A proline in a surface loop, flanked by phenylalanine and serine, was the landmark of the site on this target, a glutaredoxin domain-containing protein from Tinduovirus TIN3. The binder was a nanobody. All structures and effects on binding came from computer modelling, and none was measured.

Target sequence: MKITVFTLPDCAPCSQVKADLNTLGLEFEEVPARENRERWESVVARFPSDRKTGLPCTLIEDGDRTNFIVGWYTGYKDAVKRMTNGE

Starting nanobody: QVQLVESGGGSVQAGGSLRLSCAASGQTSSIYAMGWFRQAPGKEREGVAALIVGSGRTYYADSVKGRFTVSLDNAKNTVYLQMNSLKPEDTALYYCAAWVNLAPDPSRLILELYWGQGTQVTVSA

Structure prediction before any mutation:
């Protein structure tokens, strides 16, 4: 299972994402989107949206399962727990 | 859970047309978007076209704009890809994709990506 978090500098929701992943004991790669523009745009292109996709974003890959979470919100930790438990 | 079944692939001469279909079944009410990817031998899988179910907004790869049209029949939960003016470079295994929103609040995006098994499209010079 591979978790990637796309971030911006000075980003409070990005800090909350990282804190929730650490609380769950989950390893992740942090990818600053500005310094990794091609990689970021490649991921965004895989997930259509009615509006510009904001940051942070969490990409969870486990075999052929793929989950993508836009932003942070109060239910973030519980959603990630369900995804990583195969729910 | 969502299952996707593609059909409509085949062989055609350059300049010809094909129409792909992909029927979704299962918990289809949570489908946020449906679309198509393709993978040619020796290349990475690439997005071709997508349609957001609620808004009907469509997206296309630059290489297919003006030639391919994605559309949706909501009553049948079926997405189509009309492929016109086909070129040998369009030869690939075409995969249906569905993006399911798992969020209880539809203003949030928590997406799970589902794939069909693929349908082969072969375009001869």
């Amino acid at each position: 299972m591979k978790i990637t978090v796309f971030t911006l500098p000075d980003c409070a929701p990005c800090s909350q994402v990282k804190a929730d992943l650490n609380t769950l004991g989950l390893e992740f790669e942090e990818v600053p989107a500005r310094e990794n523009r091609e990689r970021w745009e490649s991921v965004v292109a895989r997930f259509p949206s009615d509006r510009k996709t904001g940051l942070p974003c969490t990409l969870i890959e486990d075999g052929d399962r793929t989950n993508f979470i836009v932003g942070w919100y109060t239910g973030y930790k519980d959603a990630v727990k369900r995804m990583t438990n195969g729910e | 859970q969502v299952q996707l079944v593609e059909s409509g692939g085949g062989s055609v001469q350059a300049g010809g047309s094909l129409r792909l279909s992909c029927a979704a079944s299962g918990q289809t009410s949570s489908i946020y978007a449906m679309g198509w990817f393709r993978q040619a031998p020796g290349k990475e899988r690439e997005g071709v076209a997508a349609l957001i179910v609620g808004s009907g907004r469509t997206y296309y790869a630059d290489s297919v704009k003006g030639r391919f049209t994605v559309s949706l029949d909501n009553a049948k939960n079926t997405v189509y890809l009309q492929m016109n003016s086909l070129k040998p470079e369009d030869t690939a295994l075409y995969y249906c994709a569905a993006w399911v929103n798992l969020a209880p609040d539809p203003s949030r995006l928590i997406l799970e990506l589902y794939w069909g098994q693929g349908t082969q499209v072969t375009v001869s010079a």

Numbering runs sequentially along each chain and follows no antibody scheme. At the start, nanobody residues from all three CDR loops surrounded the target's Pro48 and its neighbours, Ser49 and Asp50. Further along CDR3, binder residues 109, 111 and 113 formed backbone hydrogen bonds with a target strand, at Val70, Phe68 and Thr66 respectively. Each mutant was built on and compared with the best design so far, called the template.

## Mutant 1: two neighbours in CDR3

Arg108→Met/Leu109→Lys outperformed the starting design in silico and became the template. Met108 rested against the target's Tyr73, as arginine had. Lys109 kept leucine's packing and backbone bond with Val70, and added a hydrogen bond to the target's Ser49. Lysine's greasy stem and polar tip may suit this double role, though either mutation could have produced the gain.

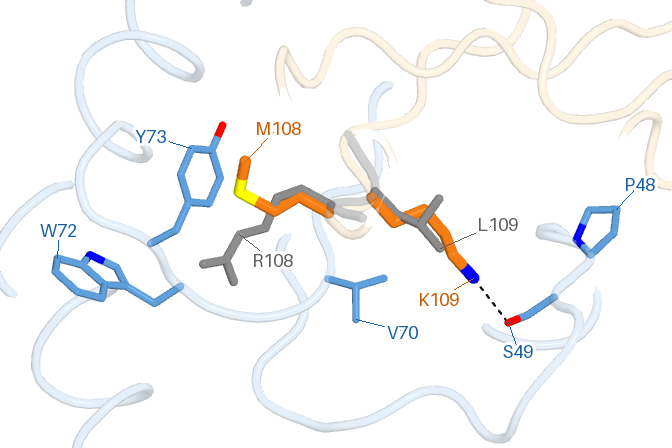
Leu109→Lys and Arg108→Met near Ser49, Val70 and Tyr73, with old side chains gray, new ones orange and target residues blue. Only one of the repeated predictions is pictured each time, with dashes for its possible hydrogen bonds; a bond that most other predictions lack is treated as absent in the text.

## Mutant 2: beside Phe47

Trp99→Glu/Leu111→Trp was expected to reduce affinity sharply. The binder's Trp99 had covered the target's Phe47 and Pro48 and hydrogen-bonded to the Arg46 backbone, while Leu111 also lay against Phe47. The mutant could not be placed reliably. Putting charge and extra bulk into one hydrophobic patch was a plausible cause.

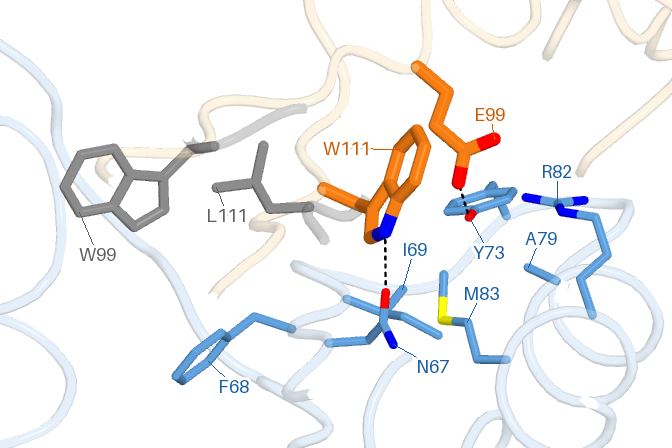
Leu111→Trp and Trp99→Glu, shown with target residues including Phe68, Ile69 and Tyr73.

## Mutant 3: positions 55 and 111

Ser55→Lys/Leu111→His underperformed the template by a wide margin in silico. Lys55 turned serine's hydrogen bond with the target's Asp50 into a salt bridge, and His111 touched both Phe47 and Phe68. However, the binder's Tyr32 and Arg57 lost their bonds to the Asp50 backbone, and Ala50 left Pro48. Those losses may have outweighed the new contacts.

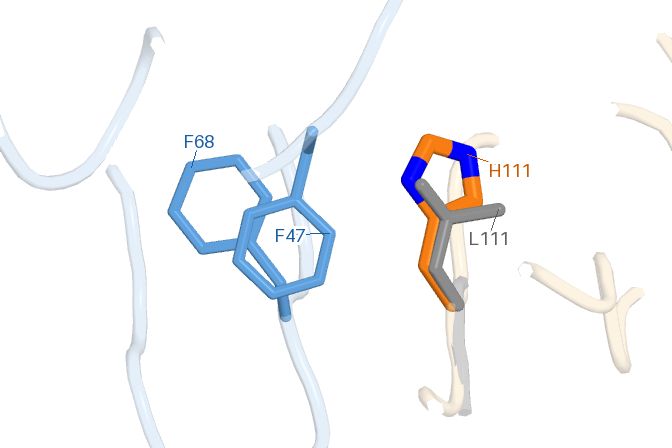
Leu111→His beside the target's Phe47 and Phe68.

## Mutant 4: positions 50 and 108

Ala50→Met/Met108→Gln was expected to enhance affinity, and both mutations were carried forward. The partners stayed the same: the target's Pro48 for binder residue 50, and Tyr73 for residue 108. Methionine's longer, flexible chain may have covered the proline ring more fully, but its effect was not separated from glutamine's.

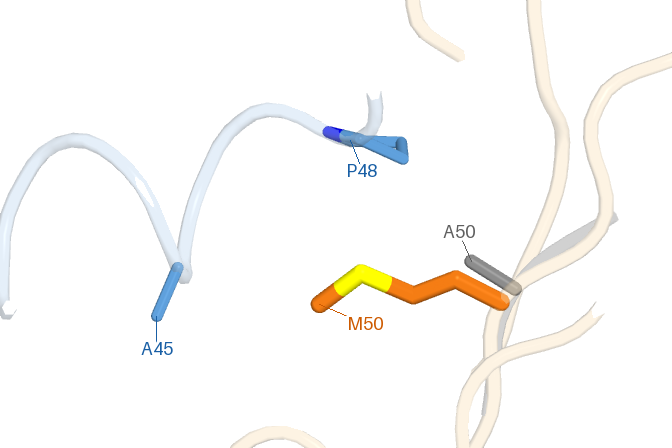
Ala50→Met near the target's Ala45 and Pro48.

## Mutant 5: CDR2 and CDR3

With Arg57→Leu/Leu111→Asn, predicted affinity fell steeply, and no dependable binding geometry emerged. In the template, Arg57 only grazed the target's Asp50, whereas Leu111 sat against Phe47 with its backbone bonded to Asn67 and Phe68. A small polar amide was probably a poor substitute beside that aromatic ring.

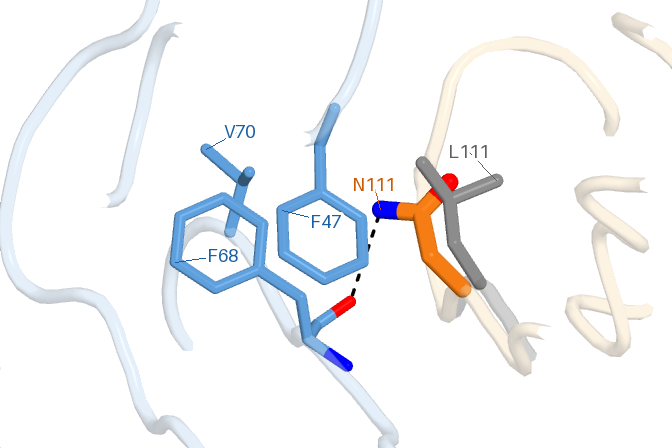
Leu111→Asn with the target's Phe47, Phe68 and Val70.

## Mutant 6: along the strand

Leu111→Pro/Leu113→Ile badly underperformed in silico, leaving the model unsure where the nanobody sat. Both leucines had paired with the target strand, at Phe68 and Thr66. Proline lacks an amide hydrogen and restricts the backbone, so it may have disrupted that pairing.

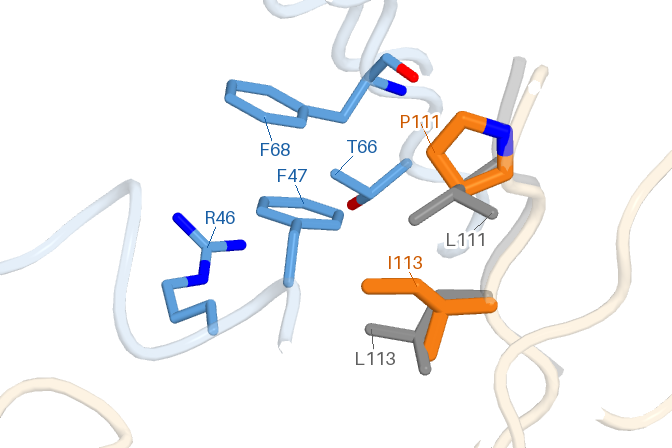
Leu111→Pro and Leu113→Ile near the target's Phe47, Thr66 and Phe68.

## Mutant 7: within CDR2

A large drop in affinity was predicted for Ile52→Thr/Ser55→Asn. The binder's Ile52 had spanned the target's Pro48, Ser49 and Asp50, but the smaller threonine reached only the first two. Asn55 touched Asp50 without serine's hydrogen bond. Contacts gained elsewhere apparently did not make up for this looser hold on the aspartate.

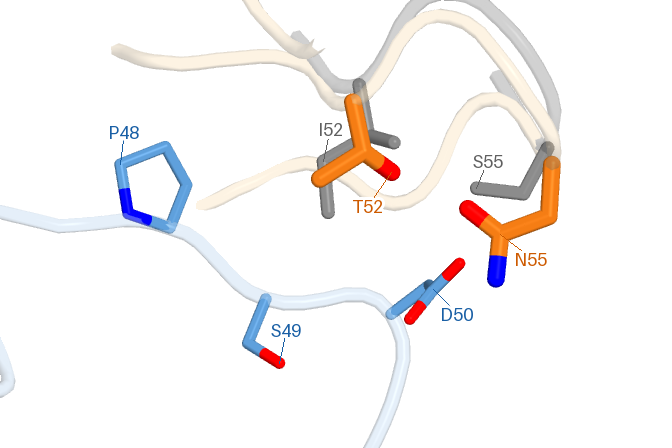
Ile52→Thr and Ser55→Asn against the target's Pro48, Ser49 and Asp50.

## Mutant 8: CDR1 and CDR2

Tyr32→Phe/Ile52→Leu strongly underperformed in silico. Tyr32 had leaned on the target's Ser49 and hydrogen-bonded to the Asp50 backbone, while phenylalanine, lacking the hydroxyl, merely brushed Pro48. Leu52 kept all of isoleucine's partners, although its different branching could have altered the fit.

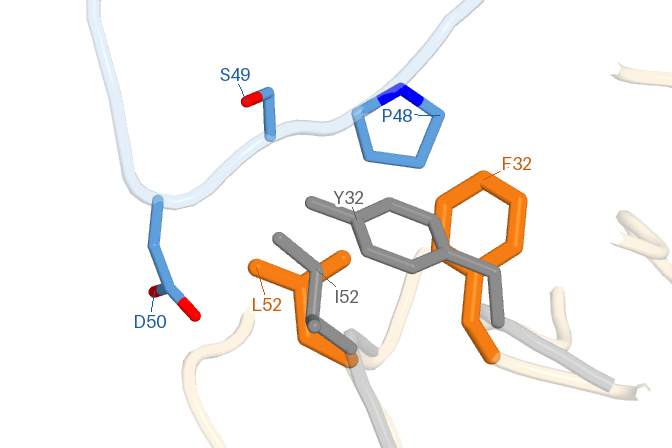
Ile52→Leu and Tyr32→Phe beside the target's Pro48, Ser49 and Asp50.

## Mutant 9: positions 108 and 111

Gln108→Asp/Leu111→Tyr was expected to reduce affinity greatly, and it yielded no trustworthy complex. A short, charged aspartate may have been ill suited to glutamine's place against the target's Tyr73, and tyrosine may have been too large for leucine's place beside Phe47.

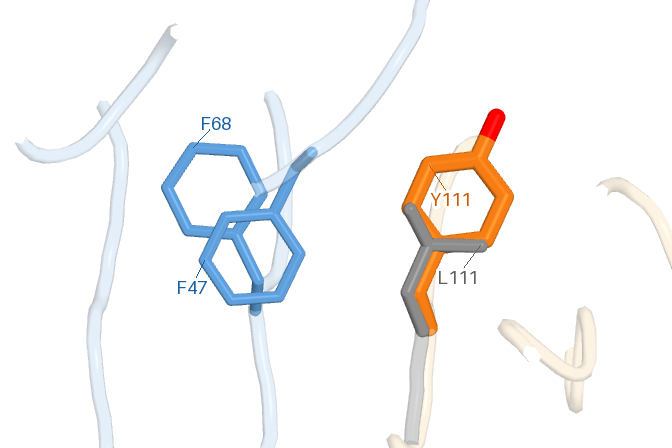
Leu111→Tyr with the target's Phe47 and Phe68.

## Mutant 10: positions 32 and 112

Tyr32→Phe/Glu112→Gln performed about level with the template in silico and was not adopted. Phe32 again lost tyrosine's hydrogen bond. Gln112 gave up glutamate's salt bridge with the target's Arg65 but gained a hydrogen bond to Asn67. Unless the effects cancelled, neither lost interaction was essential, which cast suspicion on Leu52 in mutant 8.

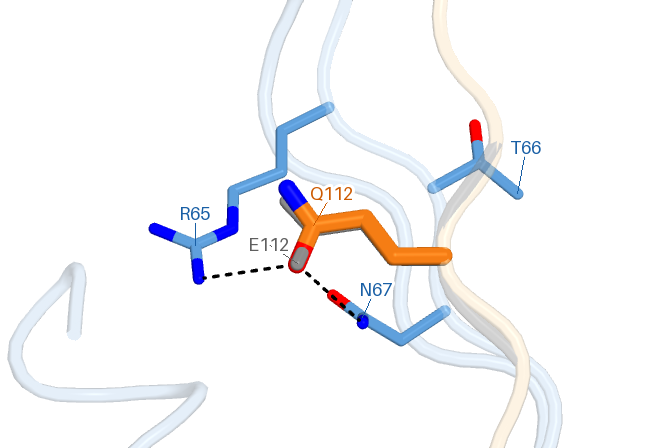
Glu112→Gln near the target's Arg65, Thr66 and Asn67.

## Mutant 11: positions 59 and 111

Predicted affinity was much lower for Tyr59→His/Leu111→Tyr. His59 stayed on the target's Pro48 but lacked tyrosine's bond to the Ser49 backbone. Tyr111 kept the strand pairing yet lost contact with Phe47. The binder's Tyr32 and Lys109 also released the loop, and Lys109 came near the like-charged target Arg51, suggesting a wider disturbance.

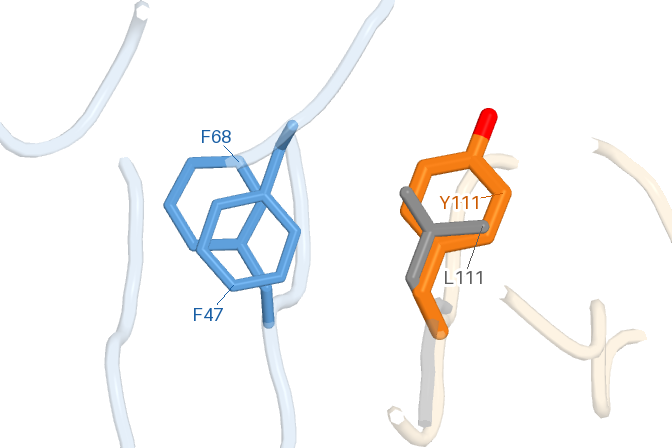
Leu111→Tyr alongside the target's Phe47 and Phe68.

## Mutant 12: facing Pro48

Ile52→Phe/Tyr59→Lys fell far short of the template in silico. Phe52 touched the same loop residues as isoleucine, but Lys59 lost tyrosine's packing on the target's Pro48 and its bond to Ser49. The binder's Tyr32 also slipped off Ser49. Removing one ring and inserting another may have spoiled the fit around the proline.

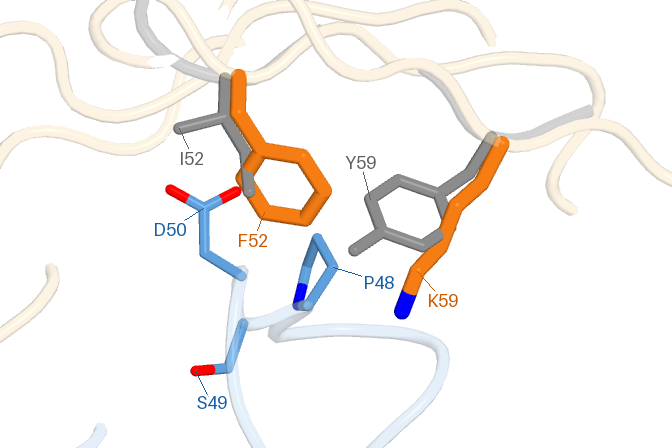
Ile52→Phe and Tyr59→Lys around the target's Pro48, Ser49 and Asp50.

## Mutant 13: positions 32 and 52

Tyr32→Glu/Ile52→Met was expected to cost a great deal of affinity. Glu32 held no lasting contact with the target, perhaps because it was repelled by Asp50. Met52 preserved isoleucine's partners, as leucine and phenylalanine had, so any penalty at that position presumably lay in the finer details of shape.

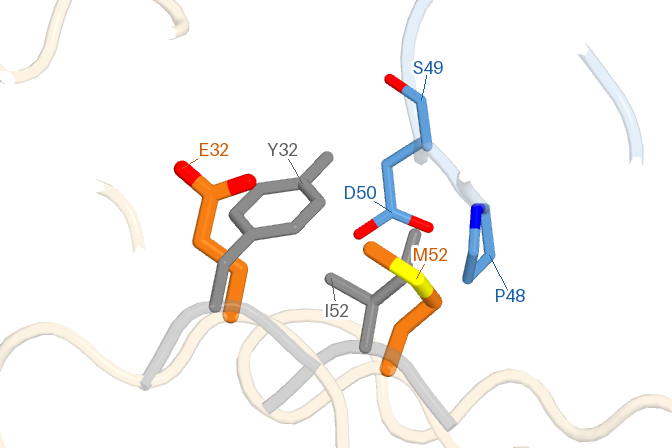
Ile52→Met and Tyr32→Glu near the target's Pro48, Ser49 and Asp50.

## Mutant 14: two hydrophobic swaps

In silico, Met50→Val/Leu111→Phe underperformed heavily. Val50 still met the target's Pro48, and Phe111 kept leucine's contacts while adding packing on Phe68. The binder's Tyr59 lost its packing on Pro48, but the contacts otherwise offered little explanation for so large a decline.

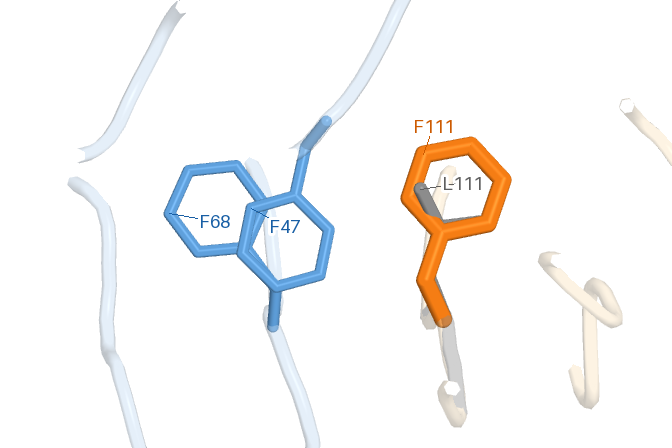
Leu111→Phe next to the target's Phe47 and Phe68.

## Mutant 15: positions 102 and 108

Leu102→Asp/Gln108→Ile was predicted to weaken binding substantially. Leu102 had only skimmed the target's Asn67 and Met83, and aspartate made no stable contact. Ile108 lay on Tyr73 as glutamine had. These small differences did not account for the result, though a change in CDR3's own shape was possible.

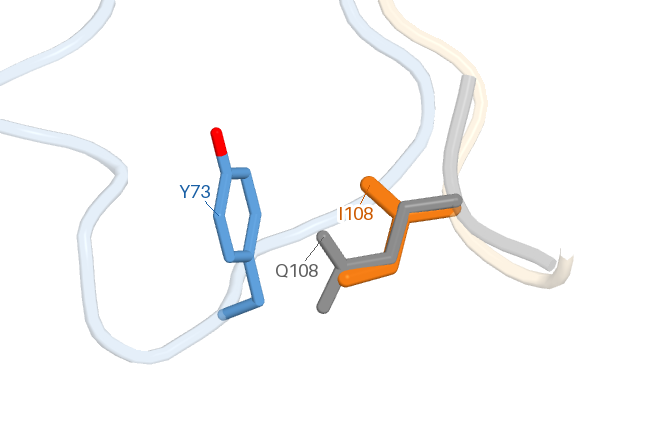
Gln108→Ile against the target's Tyr73.

## Mutant 16: near Asn67

Leu102→Phe/Glu112→Val drastically underperformed in silico, with no convincing placement on the target. Valine could not reproduce glutamate's salt bridge with the target's Arg65, but neither could the tolerated glutamine. The likelier problems were valine's short, nonpolar side chain beside Asn67, or the added bulk at binder position 102.

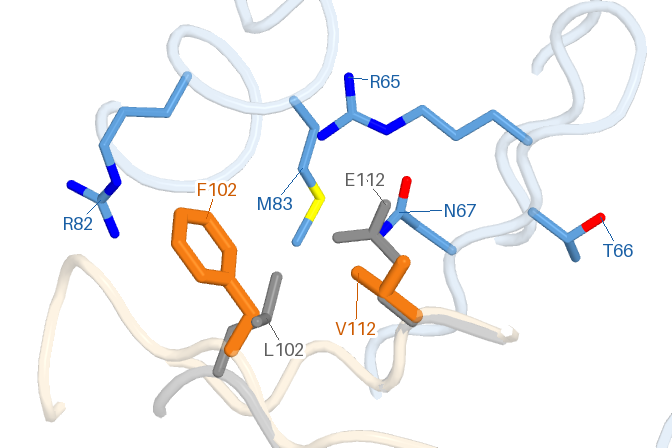
Glu112→Val and Leu102→Phe, laid onto the earlier design's pose, near the target's Arg65, Asn67 and Met83.

## Mutant 17: positions 30 and 112

Ser30→Gly/Glu112→Arg outperformed the template in silico and replaced it. Binder residue 30 had no steady target contact before or after. Arg112 gave up the salt bridge and put like charge near the target's Arg65, yet it packed against Arg65 and Asn67 and hydrogen-bonded to Asn67 and the Glu87 backbone. Its reach may have outweighed the repulsion, although an indirect contribution from glycine was not excluded.

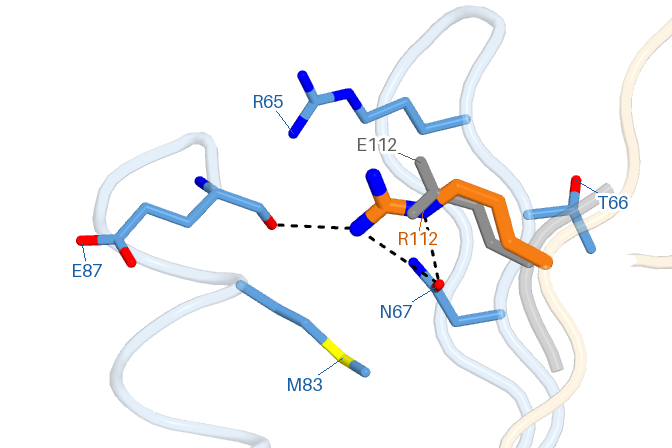
Glu112→Arg with the target's Arg65, Asn67 and Glu87.

## What the target wanted

Mutant 17 was the best design overall, carrying Ser30→Gly/Ala50→Met/Arg108→Gln/Leu109→Lys/Glu112→Arg relative to the start. It far outperformed the starting nanobody in silico, and its interface was modelled with confidence.

Final nanobody: QVQLVESGGGSVQAGGSLRLSCAASGQTSGIYAMGWFRQAPGKEREGVAMLIVGSGRTYYADSVKGRFTVSLDNAKNTVYLQMNSLKPEDTALYYCAAWVNLAPDPSQKILRLYWGQGTQVTVSA

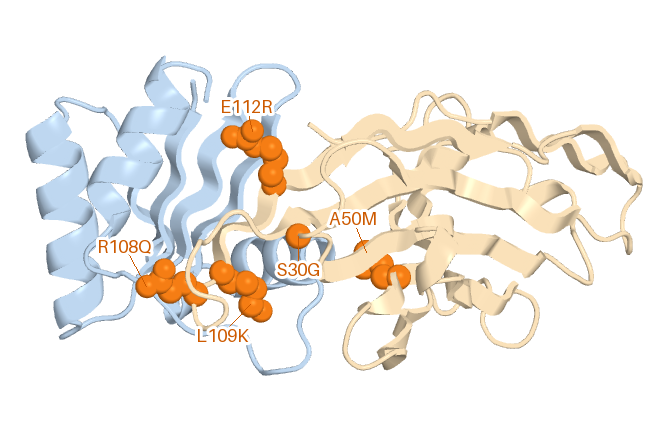
The whole final complex, with the target pale blue, the binder pale orange and side chains that differ from the start as orange spheres.

Because mutations came in pairs, the preferences at individual positions remained inferences. Around the target's Phe47–Asp50 loop, the predictions favored hydrophobic packing from the binder's Met50, Ile52 and Trp99, bordered by hydrogen bonds from Ser55, Arg57 and Tyr59. An aromatic residue suited position 32, where the hydroxyl seemed dispensable.

Along the target strand, they favored intact backbone pairing at binder positions 109, 111 and 113, with leucine at 111 against Phe47. Ile110 lay on Ile69 and Tyr73 but was never varied. Long side chains with polar tips did well nearby: Gln108 on Tyr73, Lys109 reaching Ser49, and Arg112 bonding to Asn67 and Glu87.

Above all, the predictions argued against replacing Leu111 or Ile52, since every mutant that did so fared far worse, even with similar hydrophobic residues. They also discouraged altering Ser55, Tyr59 or Leu102, introducing acidic residues at 32, 99 or 108, and placing proline in the paired backbone.